User: The target is a YmaF family protein from Eubacteriaceae: MGKKNPIYCHNHYIQGKTTFNNEHYHTYHDKTVKMITTKNHHIHLIDSKTSKDDEHIHYIIHFTGPPIHCSKGHYHSYRGMVSFNDGHIHCYSGYTSIE

The starting nanobody, numbered sequentially along its chain, is: QVQLVESGGGLVQAGGSLRLSCAVSGRLSSRTLMGWFRQAPGKEREFVAGILLVNGATYVADSAKGRFTISRDNAKNSVYLQMDSLKPEDTALYYCAALRIDGSSYYYGIDDFDYWGQGTQVTVSS

Computed backbone of the complex, before any changes:
Amino acid sequence: MGKKNPIYCHNHYIQGKTTFNNEHYHTYHDKTVKMITTKNHHIHLIDSKTSKDDEHIHYIIHFTGPPIHCSKGHYHSYRGMVSFNDGHIHCYSGYTSIE
Amino acid sequence: QVQLVESGGGLVQAGGSLRLSCAVSGRLSSRTLMGWFRQAPGKEREFVAGILLVNGATYVADSAKGRFTISRDNAKNSVYLQMDSLKPEDTALYYCAALRIDGSSYYYGIDDFDYWGQGTQVTVSS
């Protein structure tokens, strides 16, 4: 049984749009997702904000899922709800960049 | 000044349950990741579960997913690890730890955790 290579410092980015709610949606884009290294894999923490739309923003703070390996490297799934603001929330989901 | 004190470890038969507690004395900002780590004899310390104080979002490692649940009681300033369906492989010294994420760093390792408890032993007999 083979072992995975040691985890090294690396970076993912995210981008996308939230669900439509309260007659609008927001976009988000973050080129520097935080990384916390564990024993045999790593965790990324999304700590970002949405675009300003309809005169407000929301914050996105959540863990990504575990690494998903492919031929070009790996990526992570993510999903969650933005911070409550202006009387409402949105949902978001997606995959990070492959690194 | 922050101190973390674990409790709730012990000896349990496989299939059993334990609840670990991490009492926090002092003040932690909402931009803190509280986590549980474990270290089995002869192995490296590994991340088991974490909770973000700002919104209660949680993460549980694959080895424990579906069996362990991390939670928080704000009134008691405590973080808990509920461990169900325990296996002999879960035998380890379990640590509570805290990482502040309110700085400008994007890369964190085990050595970047600011506070550690003393650990509580969990032993699961077959």

Advisor: Every structure and binding outcome here is predicted, and none has been measured.

User: What happens in the first round, with binder leucine 52 to tyrosine and serine 105 to glycine?

Advisor: The predicted effect is negative, so the starting design remains the parent. In CDR2, Leu52 nestles against target Leu45, Ile61, His62 and Phe63. Tyrosine gives up His62 and hydrogen bonds to target Asp47, while Gly105 in CDR3 gains a backbone hydrogen bond to target Lys34. However, binder Ala57 and Ile101 lose target His62 and Leu45 respectively, which may outweigh the new bonds.

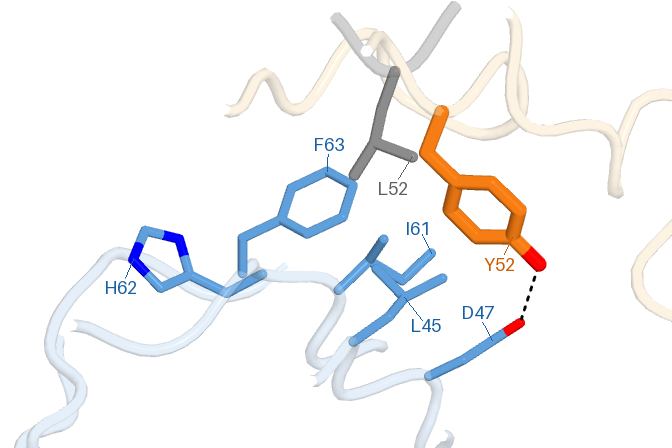
Leucine 52 to tyrosine, with the old side chain gray, the new one orange, and target Leu45, Asp47, Ile61, His62 and Phe63 blue. These views use one predicted model apiece and draw its polar contacts as dashes; a bond that most other predictions lack is treated as absent in the text.

User: What about aspartate 102 to threonine?

Advisor: This substitution is predicted to be advantageous and gives the new parent. Asp102 in CDR3 has no stable contact, whereas threonine grazes target Asp47. The backbones of binder Gly103 and Gly109 gain hydrogen bonds to target Asp47 and Lys34 respectively, and binder Ala61 meets target Thr38. Removing a negative charge near Asp47 plausibly lets the loop settle closer.

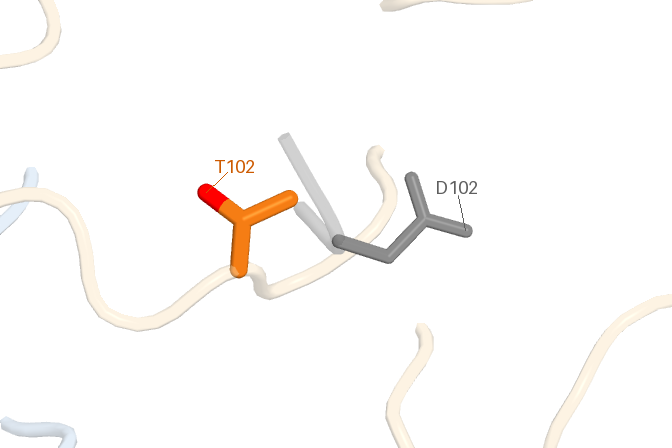
Aspartate 102 to threonine, with no target residue near enough to draw.

User: And serine 104 to arginine with serine 105 to glycine?

Advisor: The pair is disfavored by the calculation and is dropped. Either residue at 104 only brushes target Val33. Position 105 loses its backbone hydrogen bond to target Asn11, and binder Gly109 loses its bond to target Lys34, suggesting a less securely held CDR3.

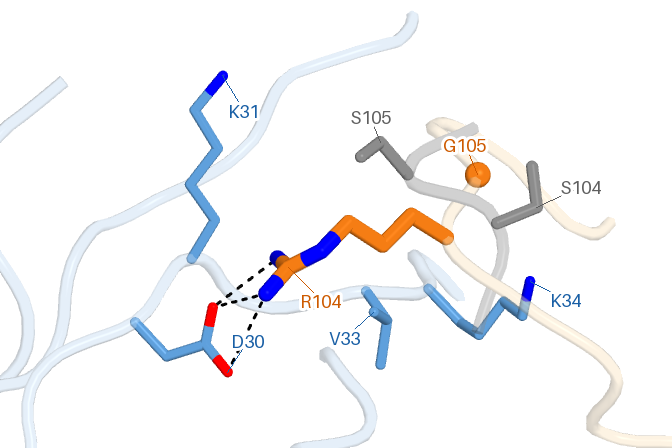
Serine 104 to arginine and serine 105 to glycine near target Asp30, Lys31, Val33 and Lys34, with the old binder overlaid on the new pose.

User: How does serine 104 to arginine fare alone?

Advisor: It is expected to reduce affinity, so the parent stays. Arginine finds no lasting partner in place of target Val33, and the pose shifts. Binder Leu33 and Phe47 reach target Met35, but Phe47 leaves target Ile36 and binder Leu52 leaves target Leu45. The cost may lie in this rearranged hydrophobic packing.

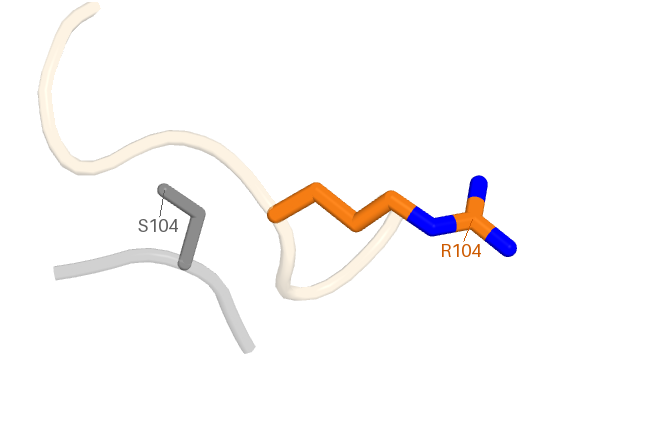
Serine 104 to arginine, with no target residue within drawing range.

User: What follows from valine 54 to aspartate and glycine 109 to aspartate?

Advisor: Together they are predicted to be severely damaging, and neither is kept. Position 54 in CDR2 still lies against target Ile61, but now sets a charge beside that hydrophobic side chain. Position 109 exchanges its backbone hydrogen bond to target Lys34 for faint contact with Lys4 and Ile36, and the pose moves. Either substitution could be responsible.

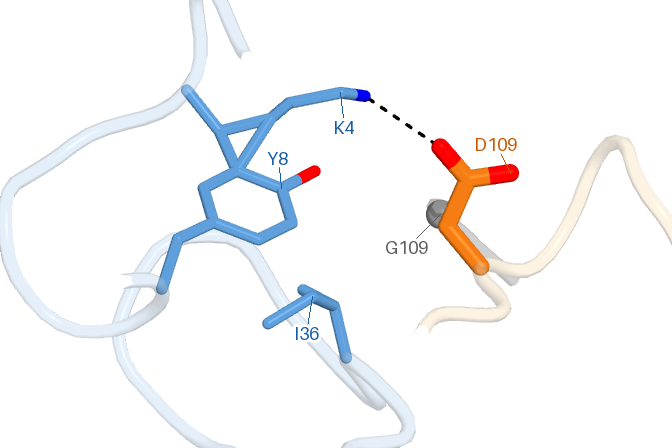
Glycine 109 to aspartate near target Lys4, Tyr8 and Ile36, with the old binder overlaid on the new pose.

User: What does alanine 57 to glycine do?

Advisor: The calculation strongly disfavors it, so alanine stays. Ala57 in CDR2 rests against target His62, while glycine only skims His62 and Phe63. The binder shifts, and its framework loses contacts with target Ile36, Thr38 and Lys39. The methyl group probably helps seat CDR2, through packing or by limiting backbone flexibility.

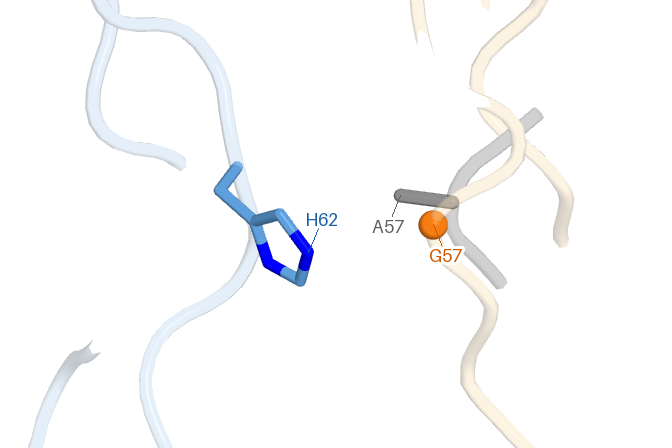
Alanine 57 to glycine beside target His62.

User: And tyrosine 106 to phenylalanine?

Advisor: This is predicted to be tolerated, with no gain to displace the parent. Tyr106 in CDR3 lightly touches target Asn11 and Val33. Without the hydroxyl, the ring sits more closely against target Asn11 and Lys31, but that packing apparently adds little.

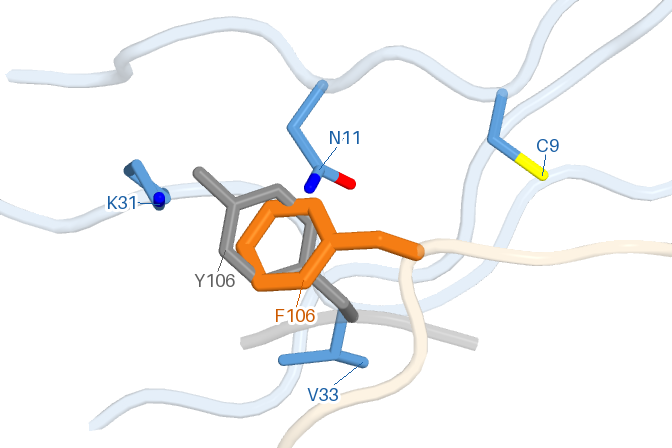
Tyrosine 106 to phenylalanine with target Cys9, Asn11, Lys31 and Val33.

User: How about asparagine 55 to isoleucine with isoleucine 110 to tyrosine?

Advisor: The predicted effect is negative, and the parent stands. Asn55 in CDR2 hydrogen bonds to the backbone of target Ile61. An isoleucine side chain cannot do that and leans on target His62 instead. In CDR3, position 110 loses its slight contact with target Thr37, and Gly103 loses its bond to target Asp47. The missing hydrogen bonds may explain the decline, though neither substitution is isolated.

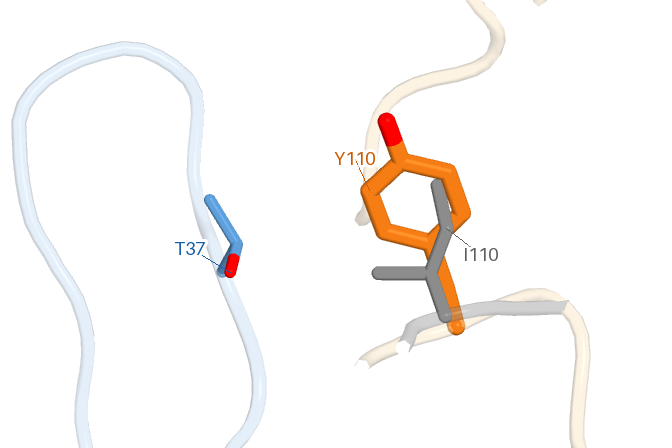
Isoleucine 110 to tyrosine near target Thr37.

User: What comes of threonine 58 to tryptophan with isoleucine 110 to glycine?

Advisor: The pair is expected to enhance affinity, and both join Thr102 in the parent. Position 58 in CDR2 only grazes target Phe63 before and after. Gly110 keeps a light contact with target Thr37 and adds one with Met35, while binder Gly103 loses its bond to target Asp47. These contacts do not explain the gain.

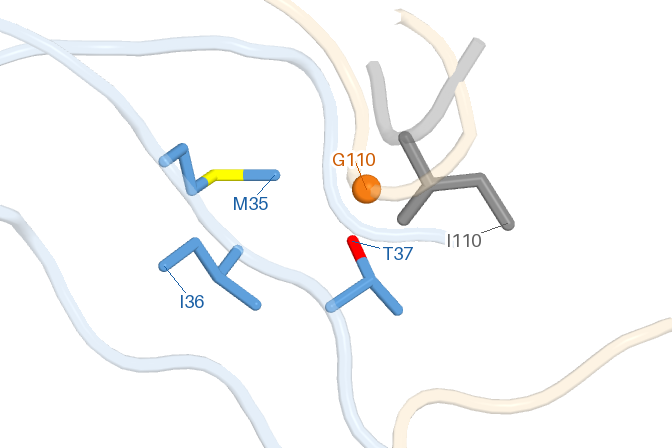
Isoleucine 110 to glycine with target Met35, Ile36 and Thr37.

User: And serine 104 to aspartate with tyrosine 108 to asparagine?

Advisor: The predicted effect is neutral, so neither is adopted. Ser104 brushes target Asp30, Val33 and Asp47, and aspartate retains only Val33. Tyr108 in CDR3 lies against target Lys34, whereas the smaller asparagine just reaches Cys9, Lys34 and Met35. The ring seems dispensable in this combination.

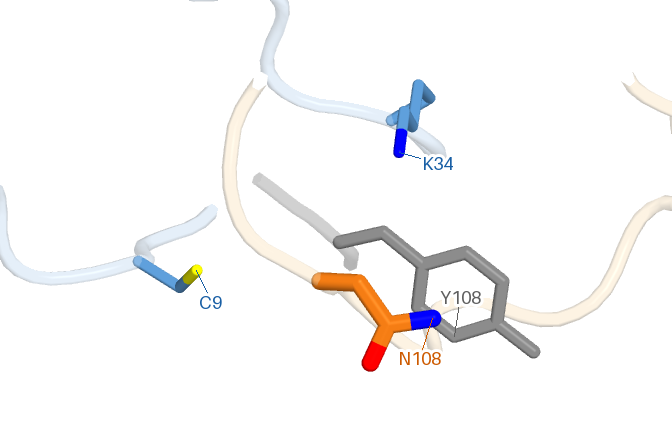
Tyrosine 108 to asparagine near target Cys9 and Lys34.

User: What about leucine 52 to phenylalanine and tyrosine 107 to asparagine?

Advisor: They are predicted to be tolerated, leaving the parent unchanged. Phe52 keeps all of leucine's target partners, including the His62 that tyrosine gives up, so a larger nonpolar group appears to fit. Position 107 in CDR3 moves from target His10 and Asn11 to Lys34. Target Leu45 loses binder Ile101 but gains binder Leu33.

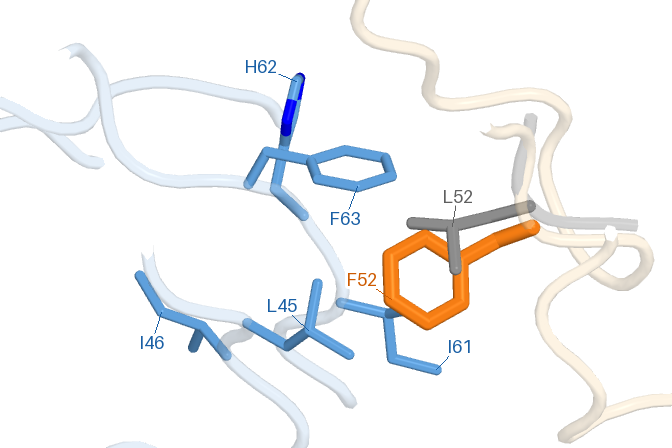
Leucine 52 to phenylalanine among target Leu45, Ile46, Ile61, His62 and Phe63.

User: How does the round with asparagine 55 to threonine and glycine 103 to serine go?

Advisor: It is disfavored by the calculation, and both are discarded. The shorter Thr55 loses the hydrogen bond to the backbone of target Ile61, and Ser103 loses glycine's faint contacts with target Val33 and Asp47. Both replacements of Asn55 thus remove that bond and accompany a decline, suggesting that it matters, although each comes with another substitution.

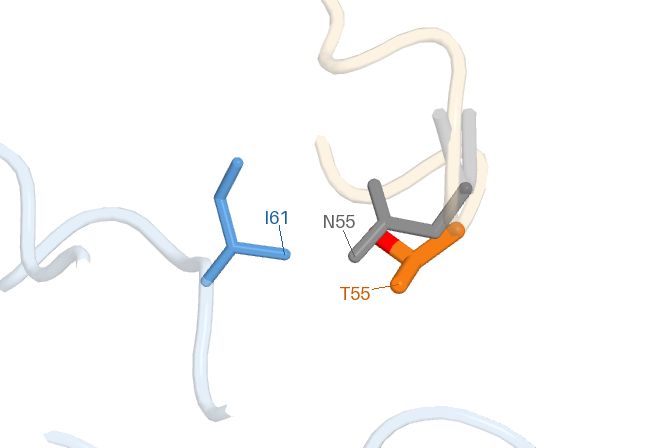
Asparagine 55 to threonine beside target Ile61.

User: What does serine 104 to arginine do in the current parent?

Advisor: Here it is predicted to be tolerated, though it is not carried forward. Of serine's marginal contacts with target Asp30, Val33 and Asp47, arginine keeps only Val33. The same substitution shifts the pose and is disfavored in the earlier parent, so its cost seems to depend on the surrounding sequence.

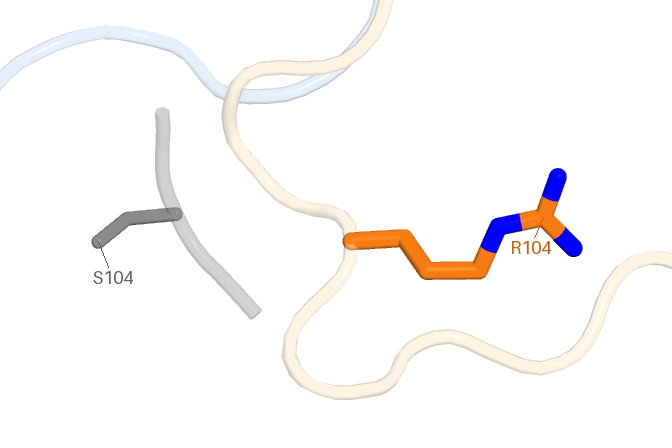
Serine 104 to arginine, with the old binder overlaid on the new pose and no target residue near enough to draw.

User: And leucine 99 to serine with glycine 103 to methionine?

Advisor: The predicted effect is positive, and both enter the parent. Ser99 in CDR3 preserves leucine's contact with target Lys34 and adds a hydrogen bond to it, while Met103 only skims target Val33 and Lys34. The pose shifts, bringing Leu33 in CDR1 against target Lys34, Ile36 and Leu45 as binder Ala61 leaves target Thr38. The new bond and fuller packing plausibly account for the gain, but the credit belongs to the pair.

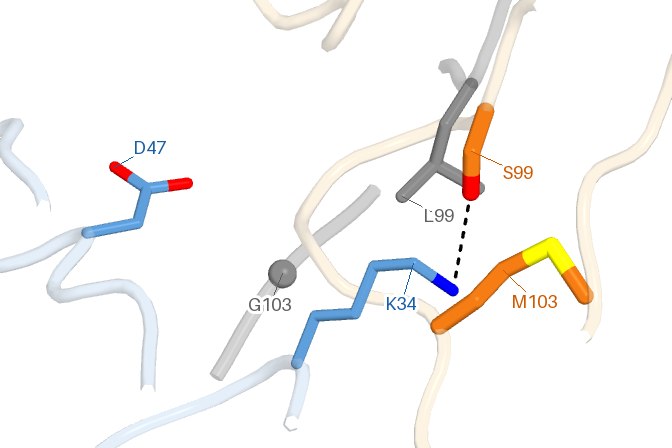
Leucine 99 to serine and glycine 103 to methionine with target Lys34 and Asp47.

User: What happens with leucine 33 to lysine and phenylalanine 113 to tyrosine?

Advisor: They are predicted to be highly damaging, and the parent is retained. Leu33 contacts target Lys34, Ile36, Leu45 and Phe63, and Phe113 in CDR3 also rests on Lys34. The variant cannot be placed reliably on the target, so its contacts are unknown. A positive charge in a hydrophobic patch beside Lys34 is a likely problem, though the added hydroxyl at 113 may contribute.

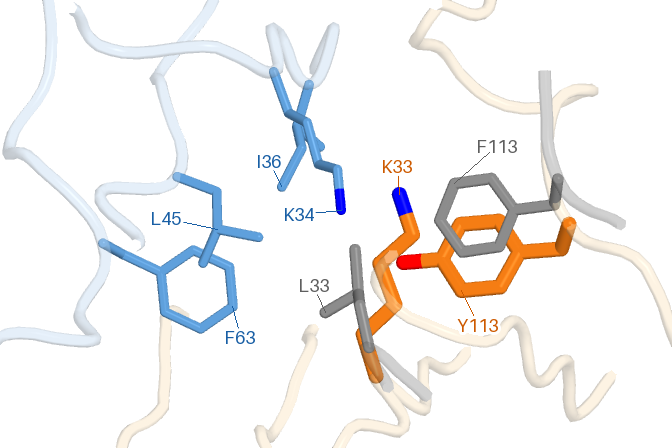
Leucine 33 to lysine and phenylalanine 113 to tyrosine with target Lys34, Ile36, Leu45 and Phe63.

User: How about arginine 100 to leucine with serine 104 to threonine?

Advisor: Affinity is expected to stay about the same, so the parent holds. Either residue at CDR3 position 100 only grazes target Lys34, and position 104 loses a marginal contact with target Cys9. Neither side chain appears to contribute much.

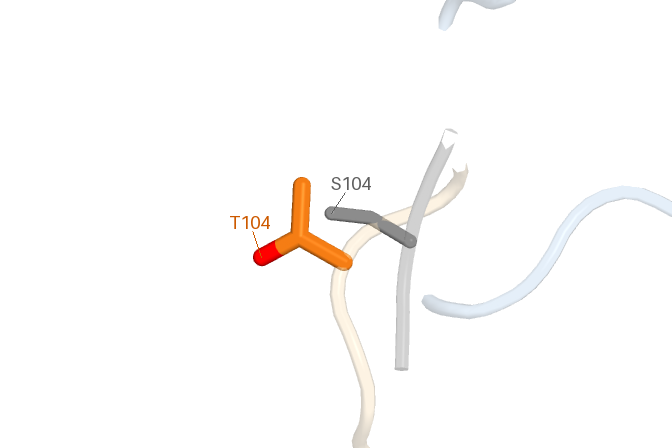
Serine 104 to threonine, with no target residue close enough to show.

User: And tyrosine 59 to serine with serine 99 to asparagine?

Advisor: The predicted effect is strongly negative, and neither is kept. Tyr59 in CDR2 spans target Ile43 and Phe63, but serine reaches only Phe63. Asn99 loses the hydrogen bond to target Lys34. The pose shifts, pulling binder Leu33 off target Ile36 and Leu45 and putting binder Lys43 near the like charge of target Lys39. Losing the ring, the bond or both could drive this.

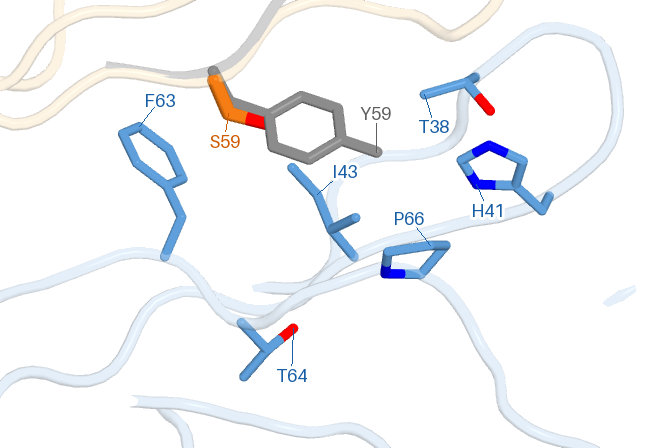
Tyrosine 59 to serine with target Thr38, His41, Ile43, Phe63, Thr64 and Pro66.

User: What comes of arginine 100 to tyrosine and serine 105 to threonine?

Advisor: The calculation neither favors nor disfavors them, and the parent remains. Tyr100 loses arginine's slight contact with target Lys34, while Thr105 brushes target Cys9 just as serine does. Both positions look peripheral in this pose.

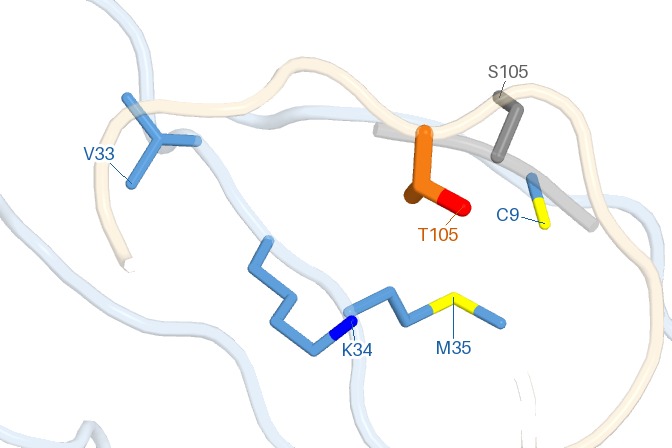
Serine 105 to threonine near target Cys9, Val33, Lys34 and Met35.

User: What about serine 99 to valine with tyrosine 106 to isoleucine?

Advisor: The pair is expected to reduce affinity sharply and is dropped. Valine still touches target Lys34 but has no hydroxyl to bond with it, and binder Leu33 again loses target Ile36 and Leu45. Position 106 merely trades a faint contact with target Cys9 for one with Val33. Leucine, asparagine and valine at 99 all coincide with sparser Leu33 packing, suggesting that a small polar residue suits the site, though no round changes it alone.

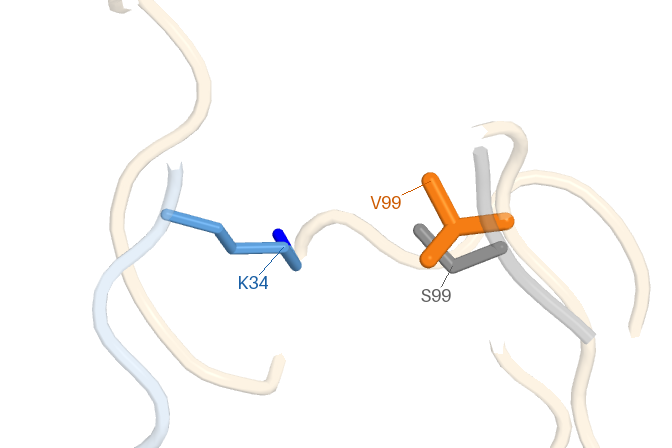
Serine 99 to valine beside target Lys34.

User: Which design is best overall?

Advisor: It carries threonine 58 to tryptophan, leucine 99 to serine, aspartate 102 to threonine, glycine 103 to methionine and isoleucine 110 to glycine. The calculation strongly favors it over the start and models its interface with confidence.

Its sequence is: QVQLVESGGGLVQAGGSLRLSCAVSGRLSSRTLMGWFRQAPGKEREFVAGILLVNGAWYVADSAKGRFTISRDNAKNSVYLQMDSLKPEDTALYYCAASRITMSSYYYGGDDFDYWGQGTQVTVSS

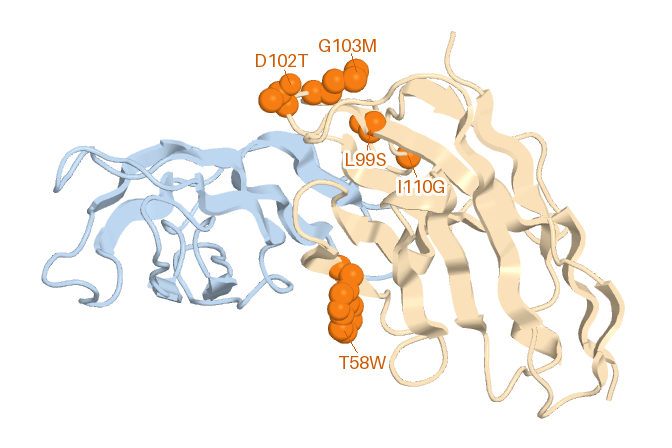
The whole final complex, with the target pale blue, the binder pale orange and the side chains that differ from the start as orange spheres.

User: What does this target want from a binder?

Advisor: The predictions favor hydrophobic coverage of the target's strand residues Ile36, Ile43, Leu45, Ile61 and Phe63. Binder Leu33, Phe47, Leu52, Val54, Tyr59 and Ile101 supply it, with Ala57 against target His62, and phenylalanine appears acceptable at 52.

Around that patch, they favor well-placed polar groups: binder Asn55 bonding to the backbone of target Ile61, and a small Ser99 bonding to target Lys34, which binder Phe113 also contacts. Binder Arg31 forms a salt bridge with target Asp47, and binder Asp62 hydrogen bonds to target His41, though neither is varied. Threonine is preferred to aspartate at 102. Binder Trp58, Met103 and Gly110 arrive in favored pairs without clear individual roles, while positions 100 and 104 to 108 accept some changes, depending on context.

The calculations argue against glycine at binder position 57. With less certainty, because the evidence comes from paired substitutions, they also disfavor charges at 33, 54 or 109, removing the ring at 59, and giving up the hydrogen bonds at 55 and 99.